# Nanobody variants against tRNA-specific adenosine deaminase

The starting design was a nanobody set against a largely helical face of tRNA-specific adenosine deaminase from the Terrabacteria group. All structures, and every verdict on whether binding rose, fell or held, were computed rather than measured.

Target sequence: MNNNDDFYYMNEALKEAYKAYRADEVPVGCVIVHNGKIIARAHNKRQKKHDVFGHAEIVAIKKATKRLHSWILDEATMYVTLEPCLMCAGSILQSRIKKLVYATCEQKFGVIESKMQIFNNQSIFNHSVEVVSGIFKLEASELLKEYFKQKRKSKIKKKK

Starting nanobody: EVQLVESGGRLVRTGGSLRLSCAASGRTSDIFTMGWFRQAPGKEREVVAAIILSIGFSWHADFVKGRFTISRDNAKNTVYLQMNSLKPEDTAVYYCAARLLYWTSADELYWGQGTQVTVSS

The predicted pose of the binder on its target:
């Protein structure tokens, strides 16, 4: 998969992130690609459902495994707008996703490059994941910043 | 393959308003994000505002403090920068820039020629 394809699919993940933004959810979007086709699209859904598993990556993996009738996604690429947390990284490994592309870092909970490099620990895992980061990093970061800025303004106005 | 042409820069008085335009031509379907940067003499080029064309999400640098607003006109392949309450420190060359849906170089932005904005006391 060349760099031009990665930009196209990250744009699709950003469209999903914006759906979450408009739904007052943390704006994270995800698409999963297999054989040049998007087989799953998802965005963050946890707030309204009180669902700890409502992360874009988890929802996308569930859709993809159902579509392919398999828990193995070893020829698939995941595009996600924010660096995965520990839960989602585990799901990526368990589903055997071949390649992960993410836009911006999660400094507090990200485990691909920020808090740790969990995919580099080959002594624990029998599957490797190719990682690409930074595609549309600014745009993904600005969307998250605006979401949290609006949440802070709402809390300040309510207290006044 | 994408060309950007800015217009609207001129001399204005402190407190005045100005609207910049950037018309895109060529392979405009390849444009993902458009934005405005500025460069004052002796300073580094800095982002002012940007908009993702497909979804309309926009953001503005903190230093504009609600004085500047980016907008788009999809039918004309044009983005605008409405600048209100202008200050002498807004004096700069304003550049339109576009980020494409693909990577073609280390610095994935296409630039216009720039338009001079001068704010007098």
């Amino acid at each position: 998969m060349n760099n031009n394809d990665d930009f196209y699919y990250m744009n699709e993940a950003l469209k999903e992130a914006y759906k979450a933004y408009r739904a007052d959810e943390v704006p994270v979007g995800c698409v999963i690609v297999h054989n040049g086709k998007i087989i799953a699209r998802a965005h963050n859904k946890r707030q309204k459902k009180h669902d700890v598993f409502g992360h874009a990556e988890i929802v996308a993996i569930k859709k993809a495994t159902k579509r392919l009738h398999s828990w193995i996604l070893d020829e698939a690429t995941m595009y996600v707008t924010l660096e995965p947390c520990l839960m989602c990284a585990g799901s990526i490994l368990q589903s055997r996703i071949k390649k992960l592309v993410y836009a911006t870092c999660e400094q507090k909970f990200g485990v691909i490059e920020s808090k740790m490099q969990i995919f580099n620990n080959q002594s624990i895992f029998n599957h490797s994941v190719e990682v690409v980061s930074g595609i549309f990093k600014l745009e993904a970061s600005e969307l998250l910043k605006e979401y949290f800025k609006q949440k802070r303004k709402s809390k300040i106005k309510k207290k006044k | 393959e994408v060309q950007l042409v800015e217009s609207g820069g001129r001399l204005v008085r402190t407190g005045g308003s100005l609207r910049l335009s950037c018309a895109a031509s060529g392979r405009t379907s390849d444009i993902f994000t458009m934005g405005w940067f500025r460069q004052a003499p002796g300073k580094e080029r800095e982002v002012v505002a940007a908009i993702i064309l497909s979804i309309g999400f926009s953001w503005h640098a903190d230093f504009v403090k609600g004085r500047f607003t980016i907008s788009r006109d999809n039918a004309k392949n044009t983005v605008y920068l409405q600048m209100n309450s202008l200050k002498p420190e807004d004096t700069a060359v304003y550049y339109c820039a576009a980020r494409l849906l693909y990577w073609t170089s280390a610095d994935e932005l296409y630039w216009g020629q720039g338009t001079q904005v001068t704010v007098s006391s």

Residues are numbered sequentially along each chain, not by an antibody scheme. All three binding loops met at target E139, which formed a hydrogen bond with T33 of CDR1, lay against I52 of CDR2 and made a salt bridge with R99 of CDR3. Nearby, binder F32 and L101 covered target N11 and F136, while binder Y102 reached target N4. In CDR2, I55 and F57 leaned on target Y18, and F57 and W59 lined the target helix carrying L138 to E146.

Each mutant was compared with the parent, the best design up to that point.

## 1. W59H/W103I

W59H/W103I scored far below the parent. Binder W59 had rested on target L138, E139 and E142, whereas binder W103 only grazed target N4 and F7. The mutant could not be placed reliably. Histidine may be too small and polar to cover that helix, though the two replacements were not separated.

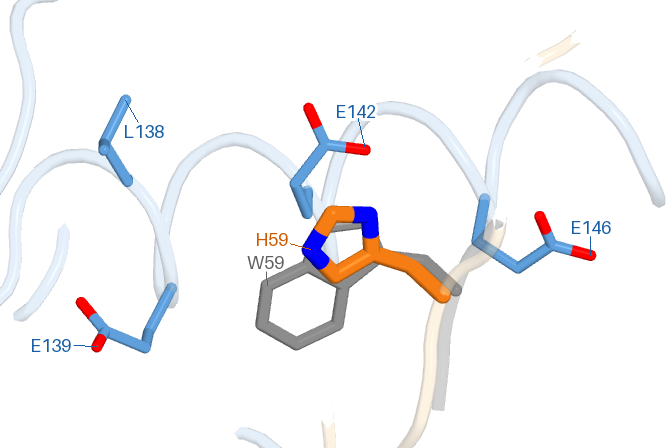
W59H beside target L138, E139, E142 and E146, with the old side chain gray, the new one orange and target residues blue. Each close-up shows one of several predicted models, with close polar atoms joined by dashes; the text goes by what most predictions agree on, which may be fewer bonds.

## 2. T33L/S54F/L101G/Y102D

The predicted effect of T33L/S54F/L101G/Y102D was strongly negative, and no dependable pose emerged. Leucine cannot reproduce the hydrogen bond of the binder's T33 hydroxyl to target E139, and glycine leaves no side chain for target N11 and F136. Either could have mattered, as could added bulk at binder position 54 or losing the ring against target N4.

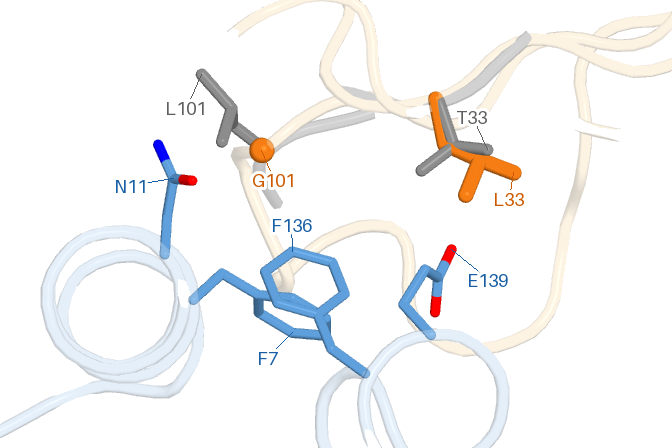
L101G and T33L, laid onto the parent's pose, near target F7, N11, F136 and E139.

## 3. S54D/L101F

S54D/L101F scored level with the parent and was not kept. Binder S54 had only brushed target N11 and K15; aspartate formed a hydrogen bond with the first and a salt bridge with the second. Binder F101 stayed on target F136 but lost target N11. Gains and losses may have cancelled.

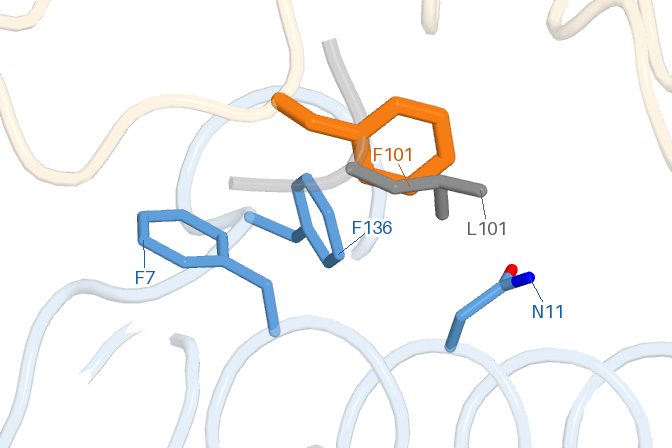
L101F with target F7, N11 and F136.

## 4. I55W/W59V/L101S

I55W/W59V/L101S fell far below the parent, with no credible placement. The replacements enlarged the side chain against target Y18, removed the broad ring over target L138, E139 and E142, and put a small polar group by target F136. Crowding and lost hydrophobic cover are both plausible causes.

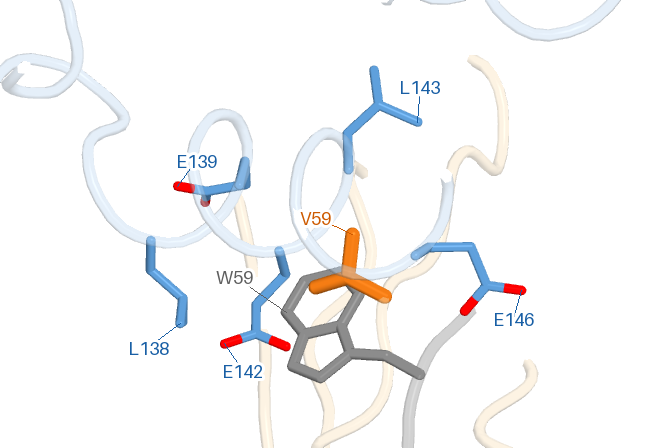
W59V with target L138, E139, E142, L143 and E146.

## 5. I55D/L101M

For I55D/L101M, the predicted effect was large and negative. Binder I55 had lain against target Y18, and binder L101 against target N11 and F136; the new arrangement was uncertain. A carboxylate beside an aromatic ring seems harsher than exchanging leucine for methionine, but neither was tested alone.

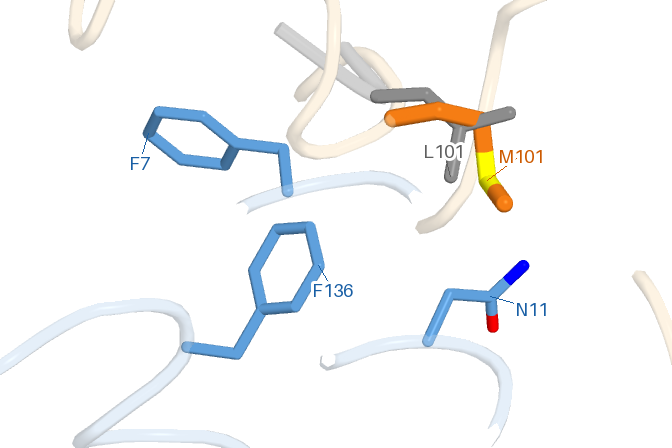
L101M, superimposed on the parent's pose, near target F7, N11 and F136.

## 6. R99S/L101F

R99S/L101F scored far below the parent and yielded no trustworthy complex. Serine is too short to copy arginine's packing on target F136 and has no charge to pair with target E139. Since L101F had been tolerated in mutant 3, losing binder R99 was the likelier cause.

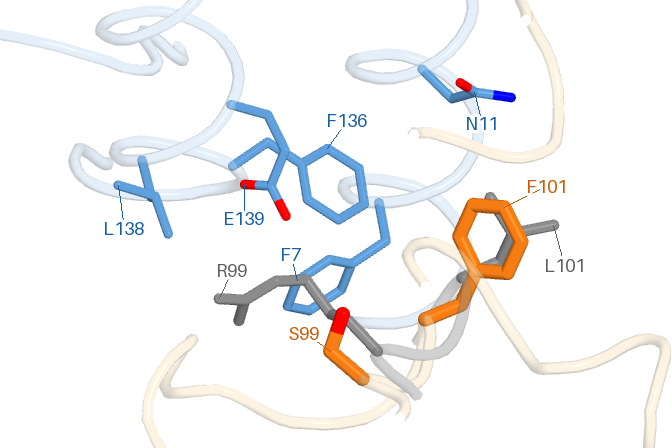
L101F and R99S with target F7, N11, F136, L138 and E139.

## 7. F32I/L101F/W103Q

F32I/L101F/W103Q scored above the parent and took its place. The nanobody shifted: its I32 kept target F136 and E139 but exchanged target N11 and L14 for F7. Binder F101 also settled on target F7, and binder Q103 made no lasting contact.

In CDR2, S54 gained a hydrogen bond to target N11, and I55 added target L14 and K15. Binder F57 lost target E142, and binder W59 lost target L138 and E139. The benefit may reflect this whole rearrangement and cannot be assigned to one replacement.

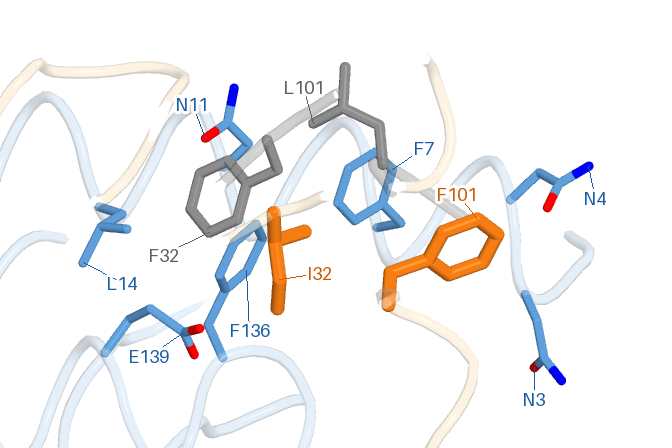
F32I and L101F among target N3, N4, F7, N11, L14, F136 and E139.

## 8. I32K/S54T/F57L/F101L

I32K/S54T/F57L/F101L had a strongly negative predicted effect, leaving the pose unresolved. Lysine brought a charge to a site bordered by target F7 and F136, and threonine added a methyl group near the hydrogen bond to target N11. The leucines removed one ring from target Y18, Y21, L143 and E146 and another from target F7. Several disturbances may have added up.

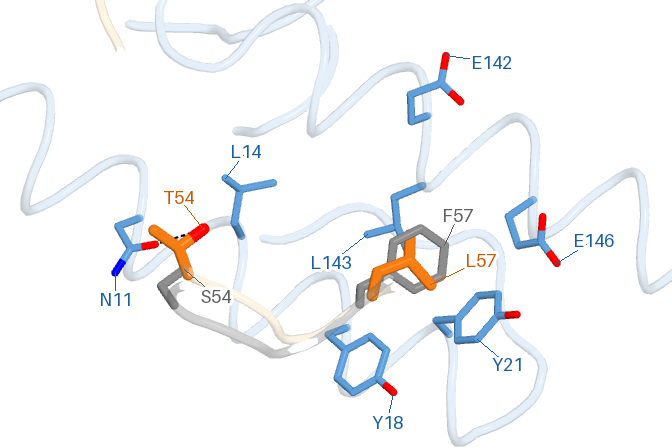
F57L and S54T with target N11, L14, Y18, Y21, E142, L143 and E146.

## 9. S29Q/F101W

The predicted effect of S29Q/F101W was positive, and both replacements were carried forward. Binder position 29 only skimmed target F7 before and after. The larger ring of binder W101 kept target F7 and reached N3, while binder T33 gained packing against target E139. The extra packing may explain the rise, although a contribution from glutamine was not excluded.

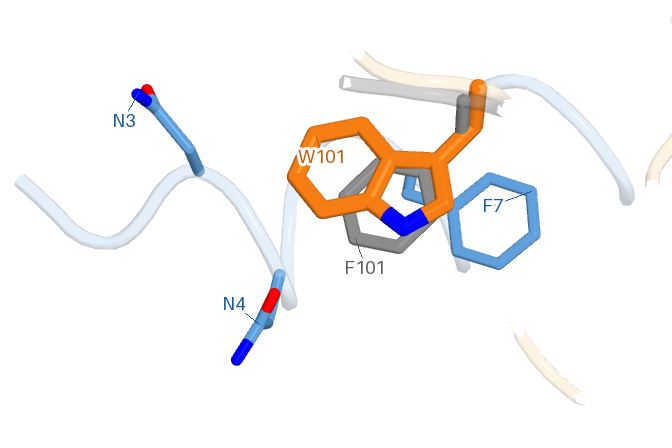
F101W beside target N3, N4 and F7.

## 10. T33K/I55L/F57L

T33K/I55L/F57L came out far below the parent and could not be positioned with confidence. Lysine complements target E139 in charge but may be too long for the place where binder T33 made its hydrogen bond. The leucines also reshaped the CDR2 surface facing target Y18 and its neighbors. Both mutants containing F57L fared badly, though always alongside other replacements.

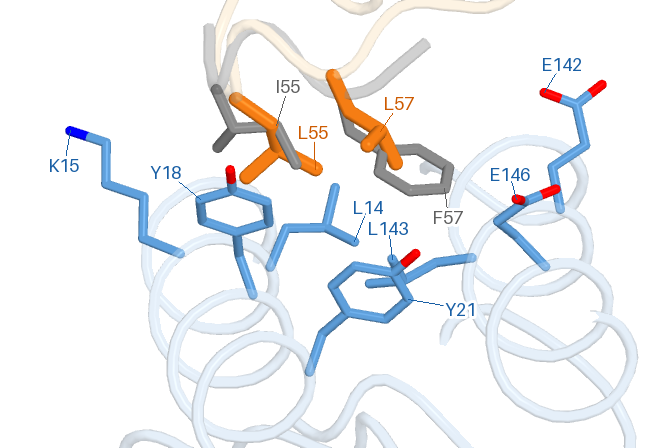
I55L and F57L with target L14, K15, Y18, Y21, E142, L143 and E146.

## 11. W101F/Q103S

W101F/Q103S scored below the parent. Binder F101 held target F7 and traded N3 for N4, while binder T33 lost its packing on target E139. Binder position 103 had no stable contact in either form, so the smaller ring was the more probable cause, mirroring mutant 9.

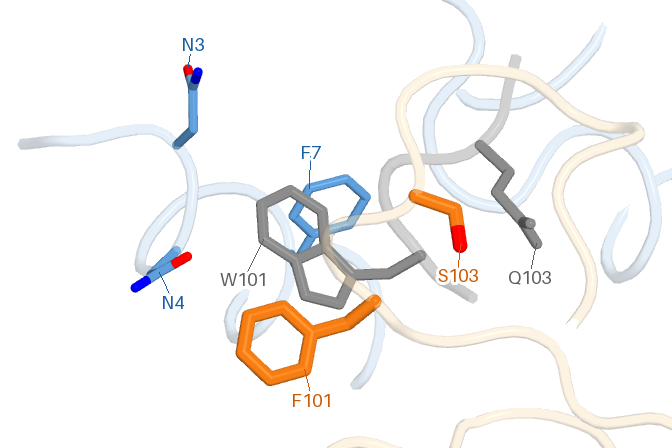
W101F and Q103S near target N3, N4 and F7.

## 12. Q103S/E108F

With Q103S/E108F the predicted effect was positive, giving a new parent. Binder E108 had made no persistent contact, but phenylalanine settled on target L138, as did binder W59 and A106. Binder S103 merely grazed target G134. A small hydrophobic cluster around target L138 is a reasonable explanation, though E108F was not tested alone.

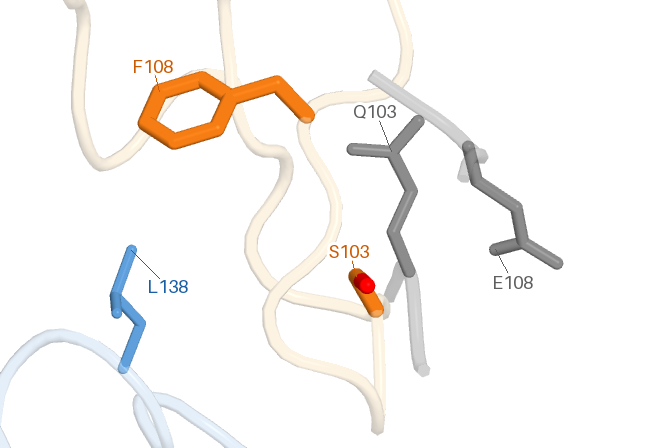
E108F and Q103S with target L138, the old binder laid onto the new pose.

## 13. T33Y/W59Y

T33Y/W59Y dropped far below the parent, and its binding mode was unclear. Tyrosine may not fit where binder T33 met target E139, and it offers less surface than binder W59 had spread over target L138, E142 and E146. Every mutant altering either position had scored poorly, suggesting little tolerance there.

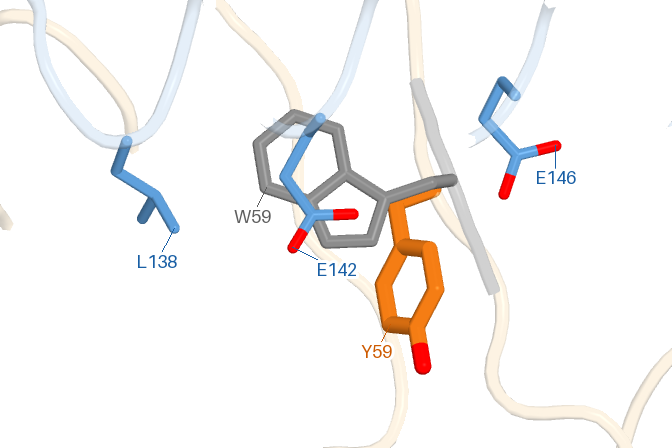
W59Y, overlaid on the parent's pose, with target L138, E142 and E146.

## 14. I32F/S54D/W101F/S103Q

I32F/S54D/W101F/S103Q scored above the parent, and all four replacements were kept. The pose moved again. Binder F32 regained target N11 and L14 in place of F7, and binder F101 left target N2 and N3 to sit among F7, Y8, N11 and F136. Binder D54 preserved the hydrogen bond to target N11, while binder Q103 brushed target F7.

Binder Y102 gained target N4 and F7, and binder F57 regained target E142, although binder T33, I55 and A106 each lost some packing. W101F had accompanied a decline in mutant 11, so its value probably depended on its neighbors and the pose.

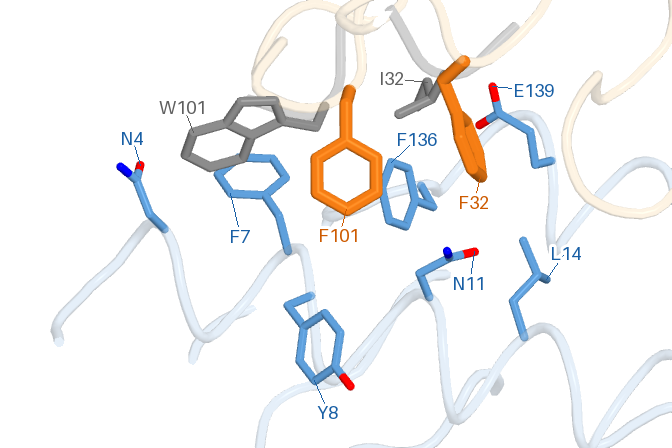
W101F and I32F among target N4, F7, Y8, N11, L14, F136 and E139.

## 15. F32L/F101M

The predicted effect of F32L/F101M was negative, and the parent stood. Binder L32 lost target N11 and L14, and binder M101 lost target F7 and Y8. Both still touched target F136, suggesting that aliphatic side chains could occupy this patch but not span it as the rings had.

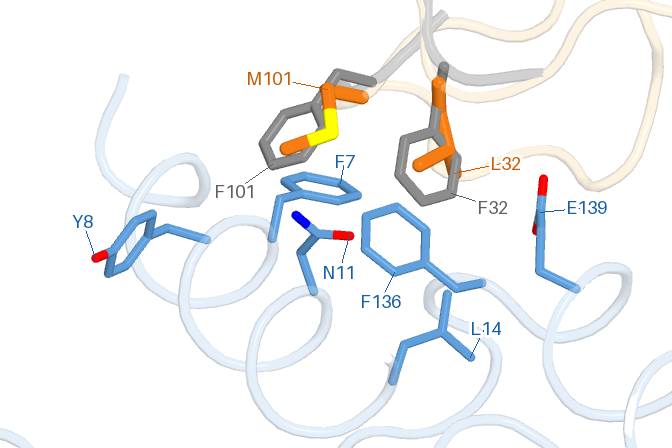
F32L and F101M with target F7, Y8, N11, L14, F136 and E139.

## The best design and what the predictions favor

Mutant 14 was the best of the series, scoring far above the start with a confidently predicted interface. It differed from the start by S29Q/S54D/L101F/W103Q/E108F, and its model also included a salt bridge from framework D62 to target K149.

Final sequence: EVQLVESGGRLVRTGGSLRLSCAASGRTQDIFTMGWFRQAPGKEREVVAAIILDIGFSWHADFVKGRFTISRDNAKNTVYLQMNSLKPEDTAVYYCAARLFYQTSADFLYWGQGTQVTVSS

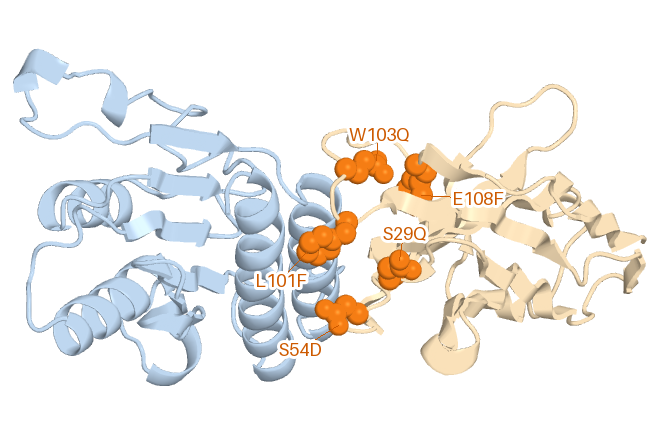
The final complex, with the target pale blue, the binder pale orange and side chains that differ from the start as orange spheres.

The predictions favor a binder that meets target E139 with a small hydrogen-bonding residue at position 33 and arginine at 99, then surrounds them with hydrophobic packing. Aromatic rings at binder positions 32 and 101 suit the target patch around F7, N11 and F136, with the preferred size at 101 depending on context. Binder I55 and F57 cover target Y18, and binder W59 and F108 cover target L138. Serine or aspartate at binder position 54 can form a hydrogen bond with target N11.

Although replacements were always judged in combination, the predictions argue against bulk at binder position 33, charge at 32 or 55, losing the arginine at 99, shrinking 57 or 59, and giving up the ring at 101.